User: The target is a bacterial thioredoxin, a small redox protein, and the binder is a nanobody.
Target sequence: MSFITTYCSHCFTRNRLPVTHIDTSAKCGRCKALLFSQTPCLGKADNFDTLINSDIPVVVDFWASWCGPCQQFAPVFHEVAHELEPRMRFVKVDTEQQSTIAARYAIRSIPTLMVFKQGKLVNQINGSLPKSMFKQWLEQFMDV
Starting nanobody: EVQLVESGGGLVQAGGSLRLSCVASGITISGNYLAWYRQPPGNERDWVATIYGGGTYYADSVKGRFTVSRDNAKNTLYLQMNSLEPEDTATYYCWDLDNRIWGQGTLVTVSS

Modelled complex:
């Protein structure tokens, strides 16, 4: 029996659960809300390390309100989050409001997509993708 | 129940104006990230305008012609569309990122 640890979408408490219990009905052990909201979480200075320190792979969309391509991609990111969570976790980081995070990852262009596992960056794309290609790209990281 | 309802679409001549409304119920939209998207017939949904953090932002194709605004007292998001062109023909949707919901859309048809 394999176990994984990941954050709660609502309260960000780390939850440890068997892989056989990872589905959209799972509840957080602390706050009792749905563990997986199937919508992106907002990454901020106070939660970002918790969000990326997940056994379930985490994709992060680095964006800004003034960025036209970021705005164009946003609905695709949200739609895929609804379709794929909890097989992936989805996070958005507003680079204008979270400059420390953007600096840490040397974000030079947006949108930028980064995939993390257990706090480590495992892949990235500078730019965005059409929905089908985005899902296809993410599938290579979903092996649990 | 939380919902967004768009209205104000219709048929208009090129060069004309329309104002779209997006009324929220079950939530307060003050301070939220609110956006307009549009879906031309047979195409993907395109970003139009955003109001967030005291700023407004526009796709290049609509800059200078469209204005997004919010009336907190009426819990309503607006899109003022001036100098309409046939390529503005689309179903227009509002989106609230904070509450993670879309409206059902309102059709705008611009005839030449």
């Amino acid at each position: 029996m394999s176990f994984i640890t990941t954050y709660c979408s609502h309260c960000f408490t780390r939850n440890r659960l068997p892989v056989t219990h990872i589905d959209t009905s799972a509840k957080c052990g602390r706050c009792k809300a749905l563990l997986f909201s199937q919508t992106p979480c907002l990454g901020k200075a106070d939660n970002f390390d918790t969000l990326i320190n997940s056994d379930i792979p985490v994709v992060v969309d680095f964006w800004a309100s003034w960025c036209g391509p970021c705005q164009q991609f946003a609905p695709v990111f949200h739609e895929v989050a609804h379709e794929l969570e909890p097989r992936m976790r989805f996070v958005k980081v507003d680079t204008e409001q979270q400059s420390t995070i953007a600096a840490r990852y040397a974000i030079r262009s947006i949108p930028t997509l980064m995939v993390f596992k257990q706090g480590k960056l495992v892949n990235q794309i500078n730019g965005s993708l059409p929905k089908s290609m985005f899902k296809q790209w993410l599938e290579q990281f979903m092996d649990v | 129940e939380v919902q967004l309802v768009e209205s104000g679409g219709g048929l208009v001549q090129a060069g004309g104006s329309l104002r779209l409304s997006c009324v929220a119920s079950g939530i307060t939209i003050s301070g939220n990230y609110l956006a307009w998207y549009r879906q031309p017939p047979g195409n993907e949904r395109d970003w139009v305008a955003t109001i967030y953090g005291g700023g407004t932002y526009y796709a290049d194709s609509v800059k200078g012609r469209f204005t997004v605004s919010r009336d907190n007292a009426k819990n309503t998001l607006y899109l003022q569309m001036n100098s309409l062109e046939p390529e503005d023909t689309a179903t227009y949707y509002c989106w609230d990122l904070d509450n993670r919901i879309w409206g059902q859309g309102t059709l705008v048809t611009v005839s030449s």
Where do they meet?

Expert: Along the target's helical stretch from Gly68 to Glu79, and at nearby strand and loop residues, including Trp63, Ser65 and Trp66. Numbering runs sequentially along each chain, not by an antibody scheme. Every structure and outcome here is computed, not measured.

User: Each candidate modifies the best design so far, the reference. Tell me whether isoleucine in place of the binder's Tyr52, with phenylalanine in place of Tyr57, binds better or worse.

Expert: Worse, by prediction. In CDR2, Tyr52 hydrogen-bonds to the target's Gln97, while Tyr57 rests against its Ser65 and Trp66. Both hydroxyls go, but the candidate cannot be placed reliably, so the cause is unclear.

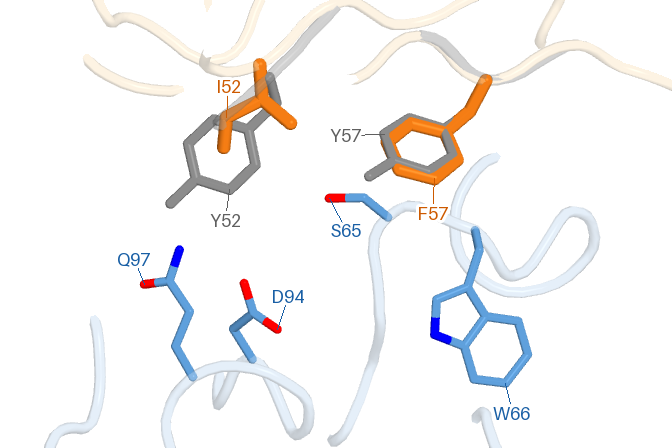
Isoleucine 52 and phenylalanine 57 near the target's Ser65, Trp66 and Gln97, with old side chains gray, new ones orange and target residues blue. Throughout, dashed lines are the polar contacts of just the one model drawn; some don't hold up in repeat predictions, and the text doesn't count them.

User: Should I expect glutamates in place of Tyr33 and Tyr52 to change binding?

Expert: Yes, for the worse, and the modelled position is uncertain. Tyr33, in CDR1, lies against the target's Trp63 and hydrogen-bonds to its Gln71. Two negative charges may substitute poorly for aromatic rings near the target's Asp94.

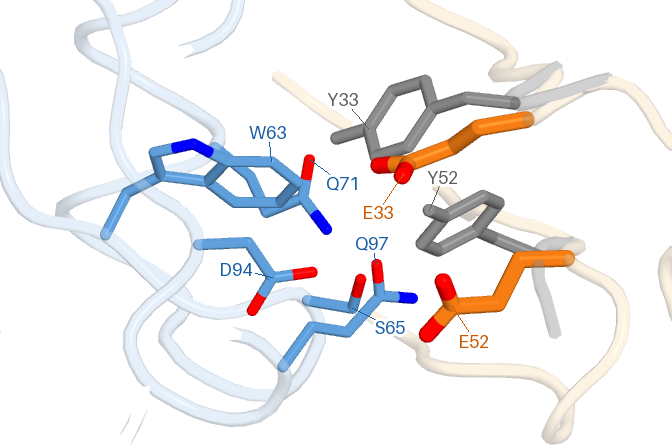
Glutamates 33 and 52 overlaid near the target's Trp63, Gln71 and Asp94.

User: Would you keep phenylalanine in place of Tyr52 with glutamate in place of Leu97?

Expert: Drop it; predicted binding suffers. The binder's Leu97, in CDR3, touches the target's His78. With no dependable structure, neither replacement can be singled out.

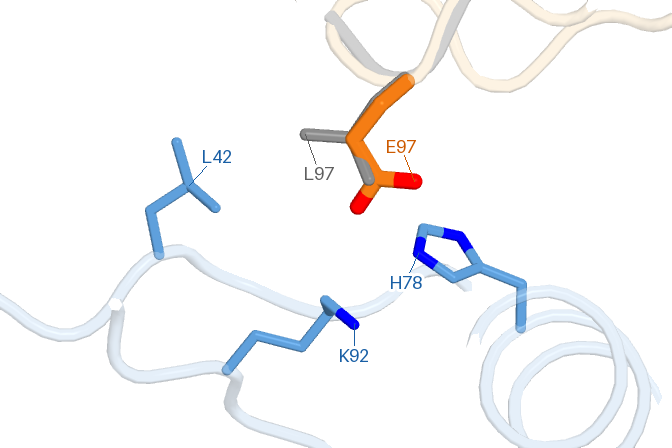
Glutamate 97 overlaid near the target's Leu42, His78 and Lys92.

User: Is phenylalanine in place of both Tyr52 and Leu97 better or worse?

Expert: Worse in the model, again without a clear placement. Like the previous candidate, it removes the hydroxyl that bonds to the target's Gln97, a possible shared cause.

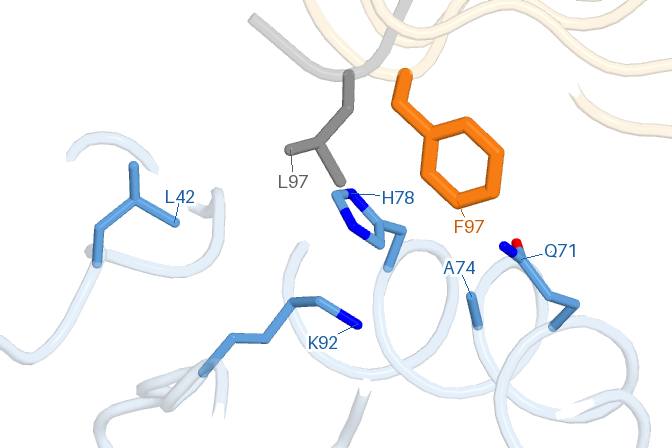
Phenylalanine 97 near the target's Leu42, His78 and Lys92.

User: Does methionine in place of Arg100 leave binding intact?

Expert: It changes it, with a large predicted gain. This CDR3 arginine hydrogen-bonds to the target's Thr39 and Pro40 backbone; methionine instead nestles against Pro40 and Leu42. An uncharged side chain seems to suit these nonpolar neighbors. This becomes the reference.

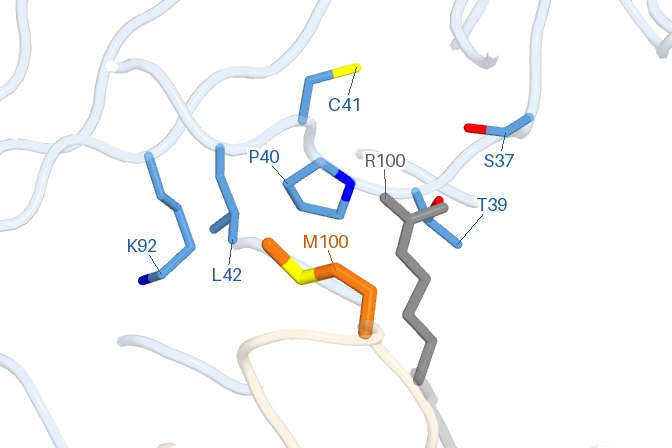
Methionine replacing Arg100 near the target's Thr39, Pro40 and Leu42.

User: Keep or drop glycine in place of Tyr57?

Expert: Drop it; computed binding falls sharply. No trustworthy arrangement emerges, but glycine has no side chain to cover the target's Ser65 and Trp66, which probably explains the loss.

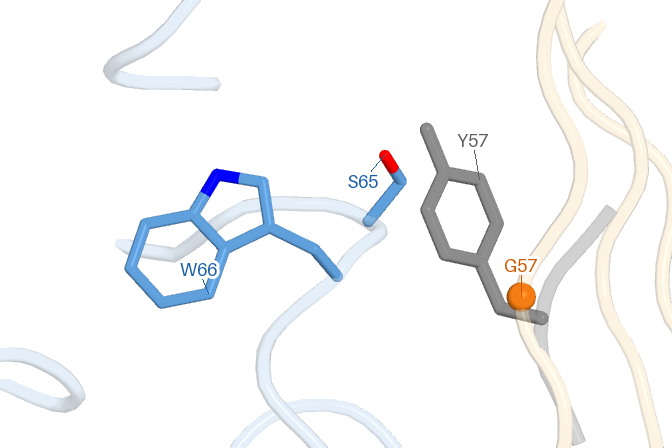
Glycine replacing Tyr57 beside the target's Ser65 and Trp66.

User: Tell me how isoleucine in place of Thr50 compares.

Expert: Far worse, by prediction, with the binder's position unresolved. Thr50, in CDR2, hydrogen-bonds to the target's Gln71. Isoleucine is bulkier and lacks the hydroxyl, and either could matter.

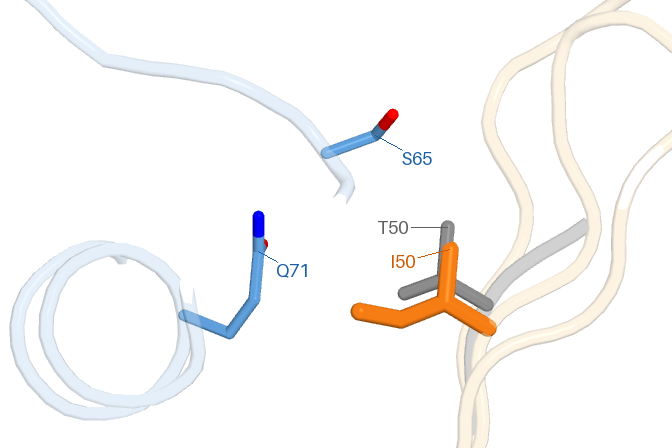
Isoleucine replacing Thr50 near the target's Ser65 and Gln71.

User: Should I expect a change from phenylalanine in place of Tyr52 alone?

Expert: Yes, weaker predicted binding. The hydrogen bond to the target's Gln97 disappears, and the ring only grazes Ser65, Asp94 and Gln97. The hydroxyl apparently helps seat it.

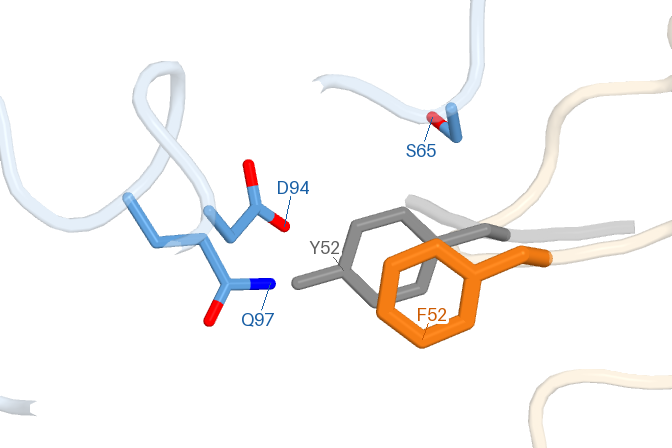
Phenylalanine replacing Tyr52 near the target's Ser65, Asp94 and Gln97.

User: Would you keep phenylalanine in place of Tyr33?

Expert: No; modelled binding suffers. The ring still meets the target's Trp63 and Ser65 but loses its contact and hydrogen bond with Gln71, suggesting that this hydroxyl contributes too.

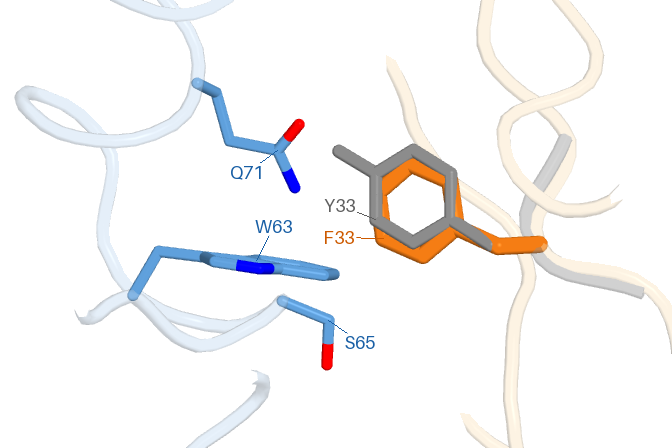
Phenylalanine replacing Tyr33 near the target's Trp63, Ser65 and Gln71.

User: Better or worse with asparagine in place of Tyr33 and valine in place of Thr50?

Expert: Much worse in the prediction, which finds no settled fit. Two hydrogen-bond partners of the target's Gln71 go at once, along with the ring against Trp63, so their shares cannot be separated.

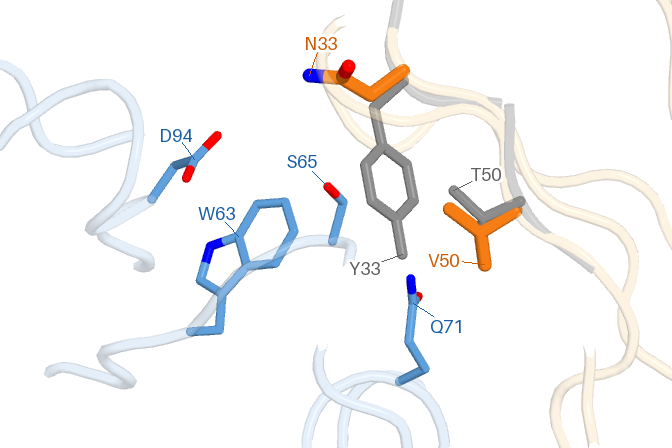
Asparagine 33 and valine 50 overlaid near the target's Trp63 and Gln71.

User: Do asparagines in place of both Tyr33 and Thr50 preserve binding?

Expert: No, it is expected to weaken. Asn33 hydrogen-bonds to the target's Ser65 rather than Gln71, and Asn50 only brushes those two. The setback is smaller than with valine, suggesting that position 50 prefers a polar group.

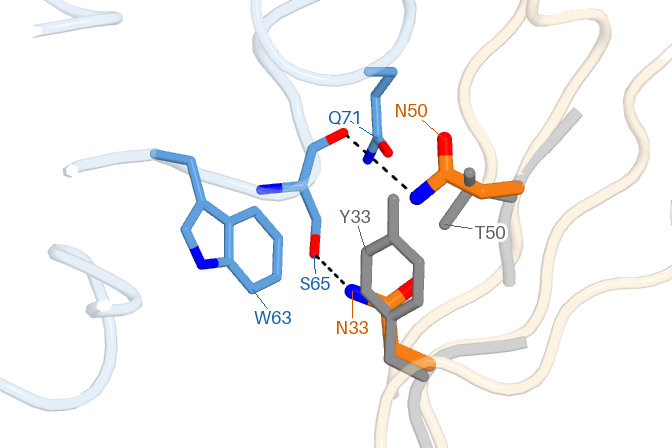
Asparagines 33 and 50 near the target's Trp63, Ser65 and Gln71.

User: Keep or drop tyrosine in place of Asp98?

Expert: Drop it; predicted binding declines. This CDR3 aspartate hardly reaches the target's Leu42, whereas tyrosine presses against it. The added contact does not explain the loss.

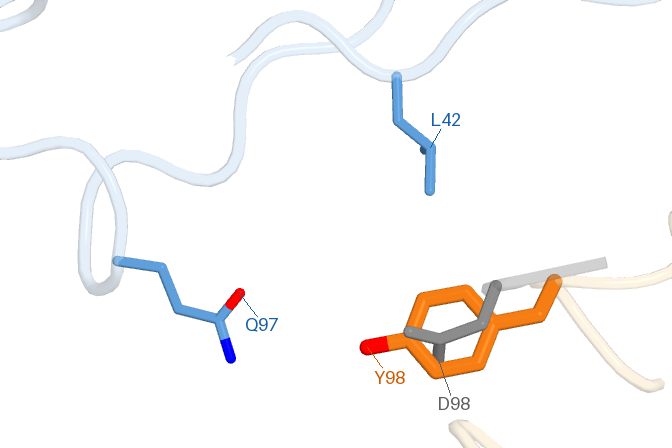
Tyrosine replacing Asp98 near the target's Leu42 and Gln97.

User: Tell me how glutamate in place of Leu97, with threonine in place of Met100, compares.

Expert: Far better, by prediction, making it the reference. Leu97 here touches the target's Leu42, Trp63 and Lys92; glutamate instead hydrogen-bonds to His78 and forms a salt bridge with Lys92. Position 100 moves from Pro40 and Leu42 to His78 and Glu79.

The binder's Trp102 gains a hydrogen bond to Glu79, its Trp95 trades Ala74 for Pro75, and its Asp46 loses a bond to Gln72. CDR3 seems to resettle along the helix, and neither replacement earns sole credit.

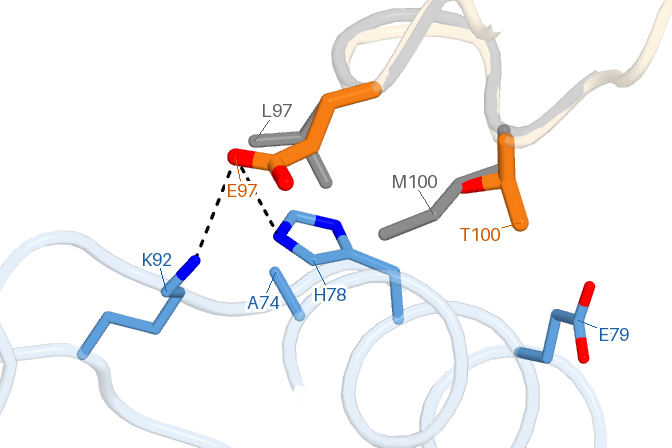
Glutamate 97 and threonine 100 near the target's His78, Glu79 and Lys92, with the old binder overlaid.

User: Should I expect phenylalanine in place of Tyr33, with isoleucine in place of Glu97, to alter binding?

Expert: Yes, with a steep predicted loss. Both stay in contact, but the hydrogen bonds to the target's Gln71 and His78 vanish, as do the Lys92 salt bridge and the binder's Trp102 bond to Glu79. Regaining the Gln72 bond and Ala74 contact apparently cannot compensate.

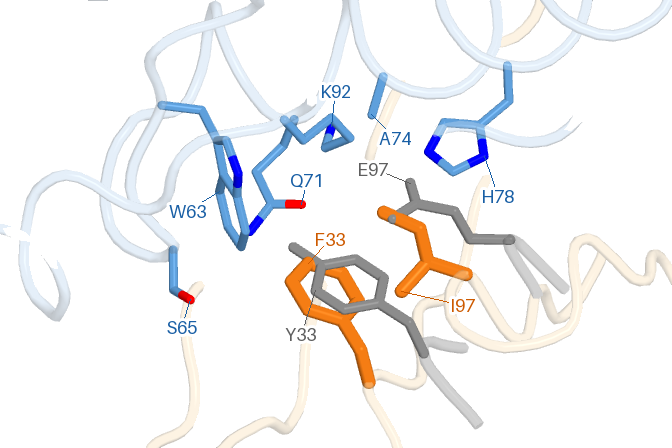
Phenylalanine 33 and isoleucine 97 near the target's Gln71, His78 and Lys92.

User: Would you keep valine in place of Trp95 with serine in place of Glu97?

Expert: No; computed binding suffers badly, and the placement is unreliable. Trp95, in CDR3, covers the target's Pro75 and His78. Valine is probably too small for that, though the change at 97 may also contribute.

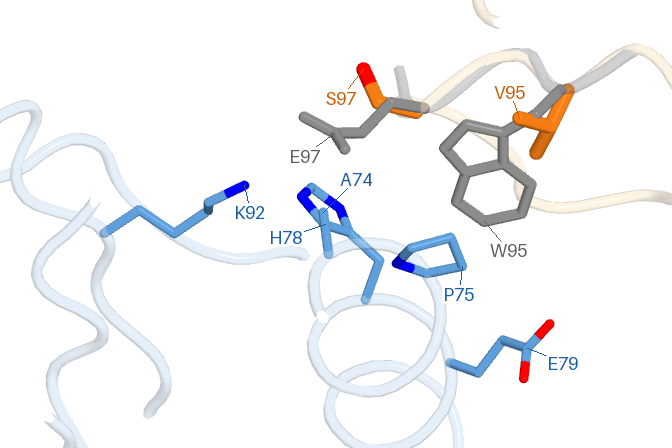
Valine 95 and serine 97 overlaid near the target's Pro75, His78 and Lys92.

User: Is aspartate in place of Asn32, with glycine in place of Glu97, better or worse?

Expert: Better in the model, so it becomes the reference. Neither residue at CDR1 position 32 touches the target steadily. Glycine gives up the Lys92 salt bridge but hydrogen-bonds to His78 through its backbone. The binder's Tyr33 now reaches His78, and its Tyr52 meets Trp63 and Ser65. Glycine may allow a closer fit, but aspartate could also help.

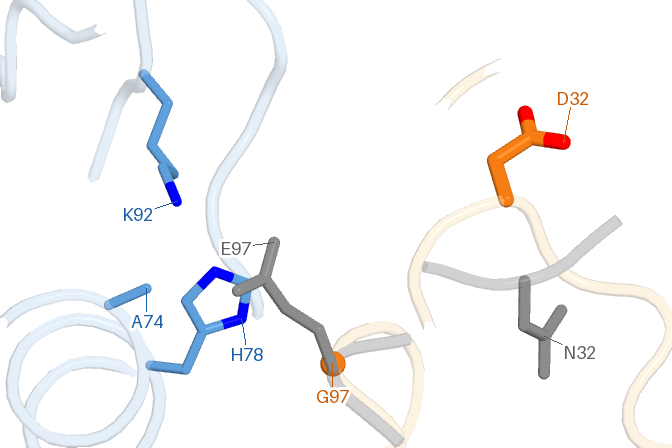
Glycine 97, from the candidate also carrying aspartate 32, near the target's Ala74, His78 and Lys92.

User: Does methionine in place of Trp95 leave binding intact?

Expert: No, predicted binding drops heavily, with no convincing placement. Tryptophan now spans the target's Ala74, Pro75 and His78. Methionine is also hydrophobic, so the broad, rigid ring is probably what counts.

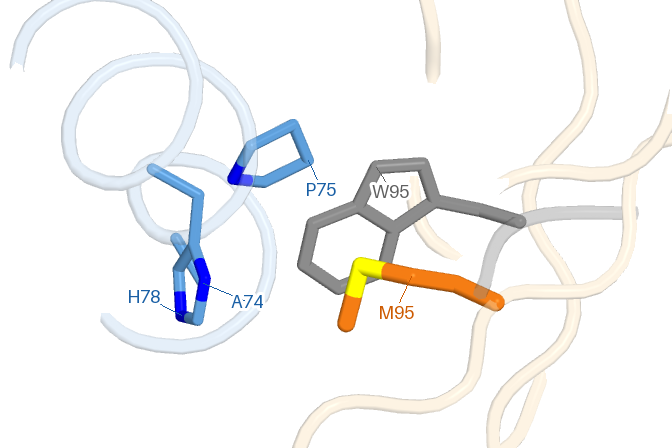
Methionine replacing Trp95 near the target's Ala74, Pro75 and His78.

User: Keep or drop lysine in place of Tyr52 with asparagine in place of Gly97?

Expert: Drop it; modelled binding weakens. Lysine keeps the target's Trp63, leaves Ser65 and forms a salt bridge with Asp94, while asparagine adds a side-chain bond to His78. However, the binder's Tyr33 loses His78, Tyr57 its bond to Ser65, and Trp95 its Ala74 contact. The new interactions may come at the expense of the surrounding fit.

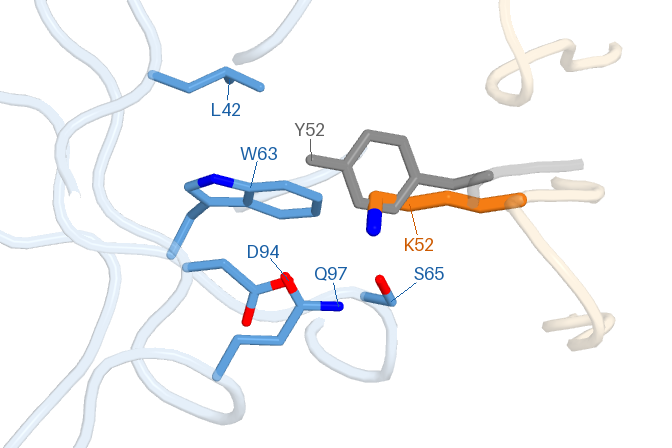
Lysine replacing Tyr52 near the target's Trp63, Ser65 and Asp94.

User: Which design is best overall?

Expert: The one with aspartate in place of Asn32, glycine in place of Leu97 and threonine in place of Arg100. It is predicted to bind far better than the start, with a confidently modelled interface.
Final nanobody: EVQLVESGGGLVQAGGSLRLSCVASGITISGDYLAWYRQPPGNERDWVATIYGGGTYYADSVKGRFTVSRDNAKNTLYLQMNSLEPEDTATYYCWDGDNTIWGQGTLVTVSS

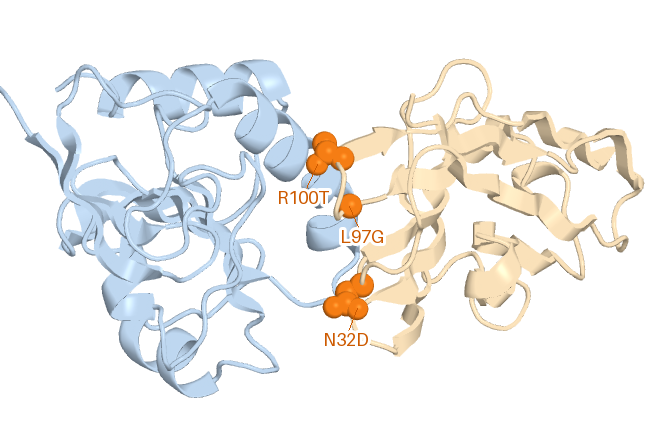
The final complex, with the target pale blue, the binder pale orange and the changed side chains as orange spheres.

User: What does this target want from a binder?

Expert: The predictions favor hydrogen-bond partners for the target's Gln71, supplied by the binder's Tyr33 and Thr50, and tyrosines at 52 and 57 against the Trp63, Ser65 and Trp66 patch. The helix face at Ala74, Pro75 and His78 suits the broad ring of Trp95. Framework residues Tyr37, Arg45, Trp47 and Trp102 also hold that helix, though none is varied here.

In CDR3, the favored designs have an uncharged residue at 100 and a hydrogen bond from 97 to the target's His78, with glycine's backbone sufficing. The predictions argue against removing the hydroxyls at 33, 50 and 52, shrinking 57 or 95, putting tyrosine at 98, or pursuing a salt bridge at the cost of neighboring contacts.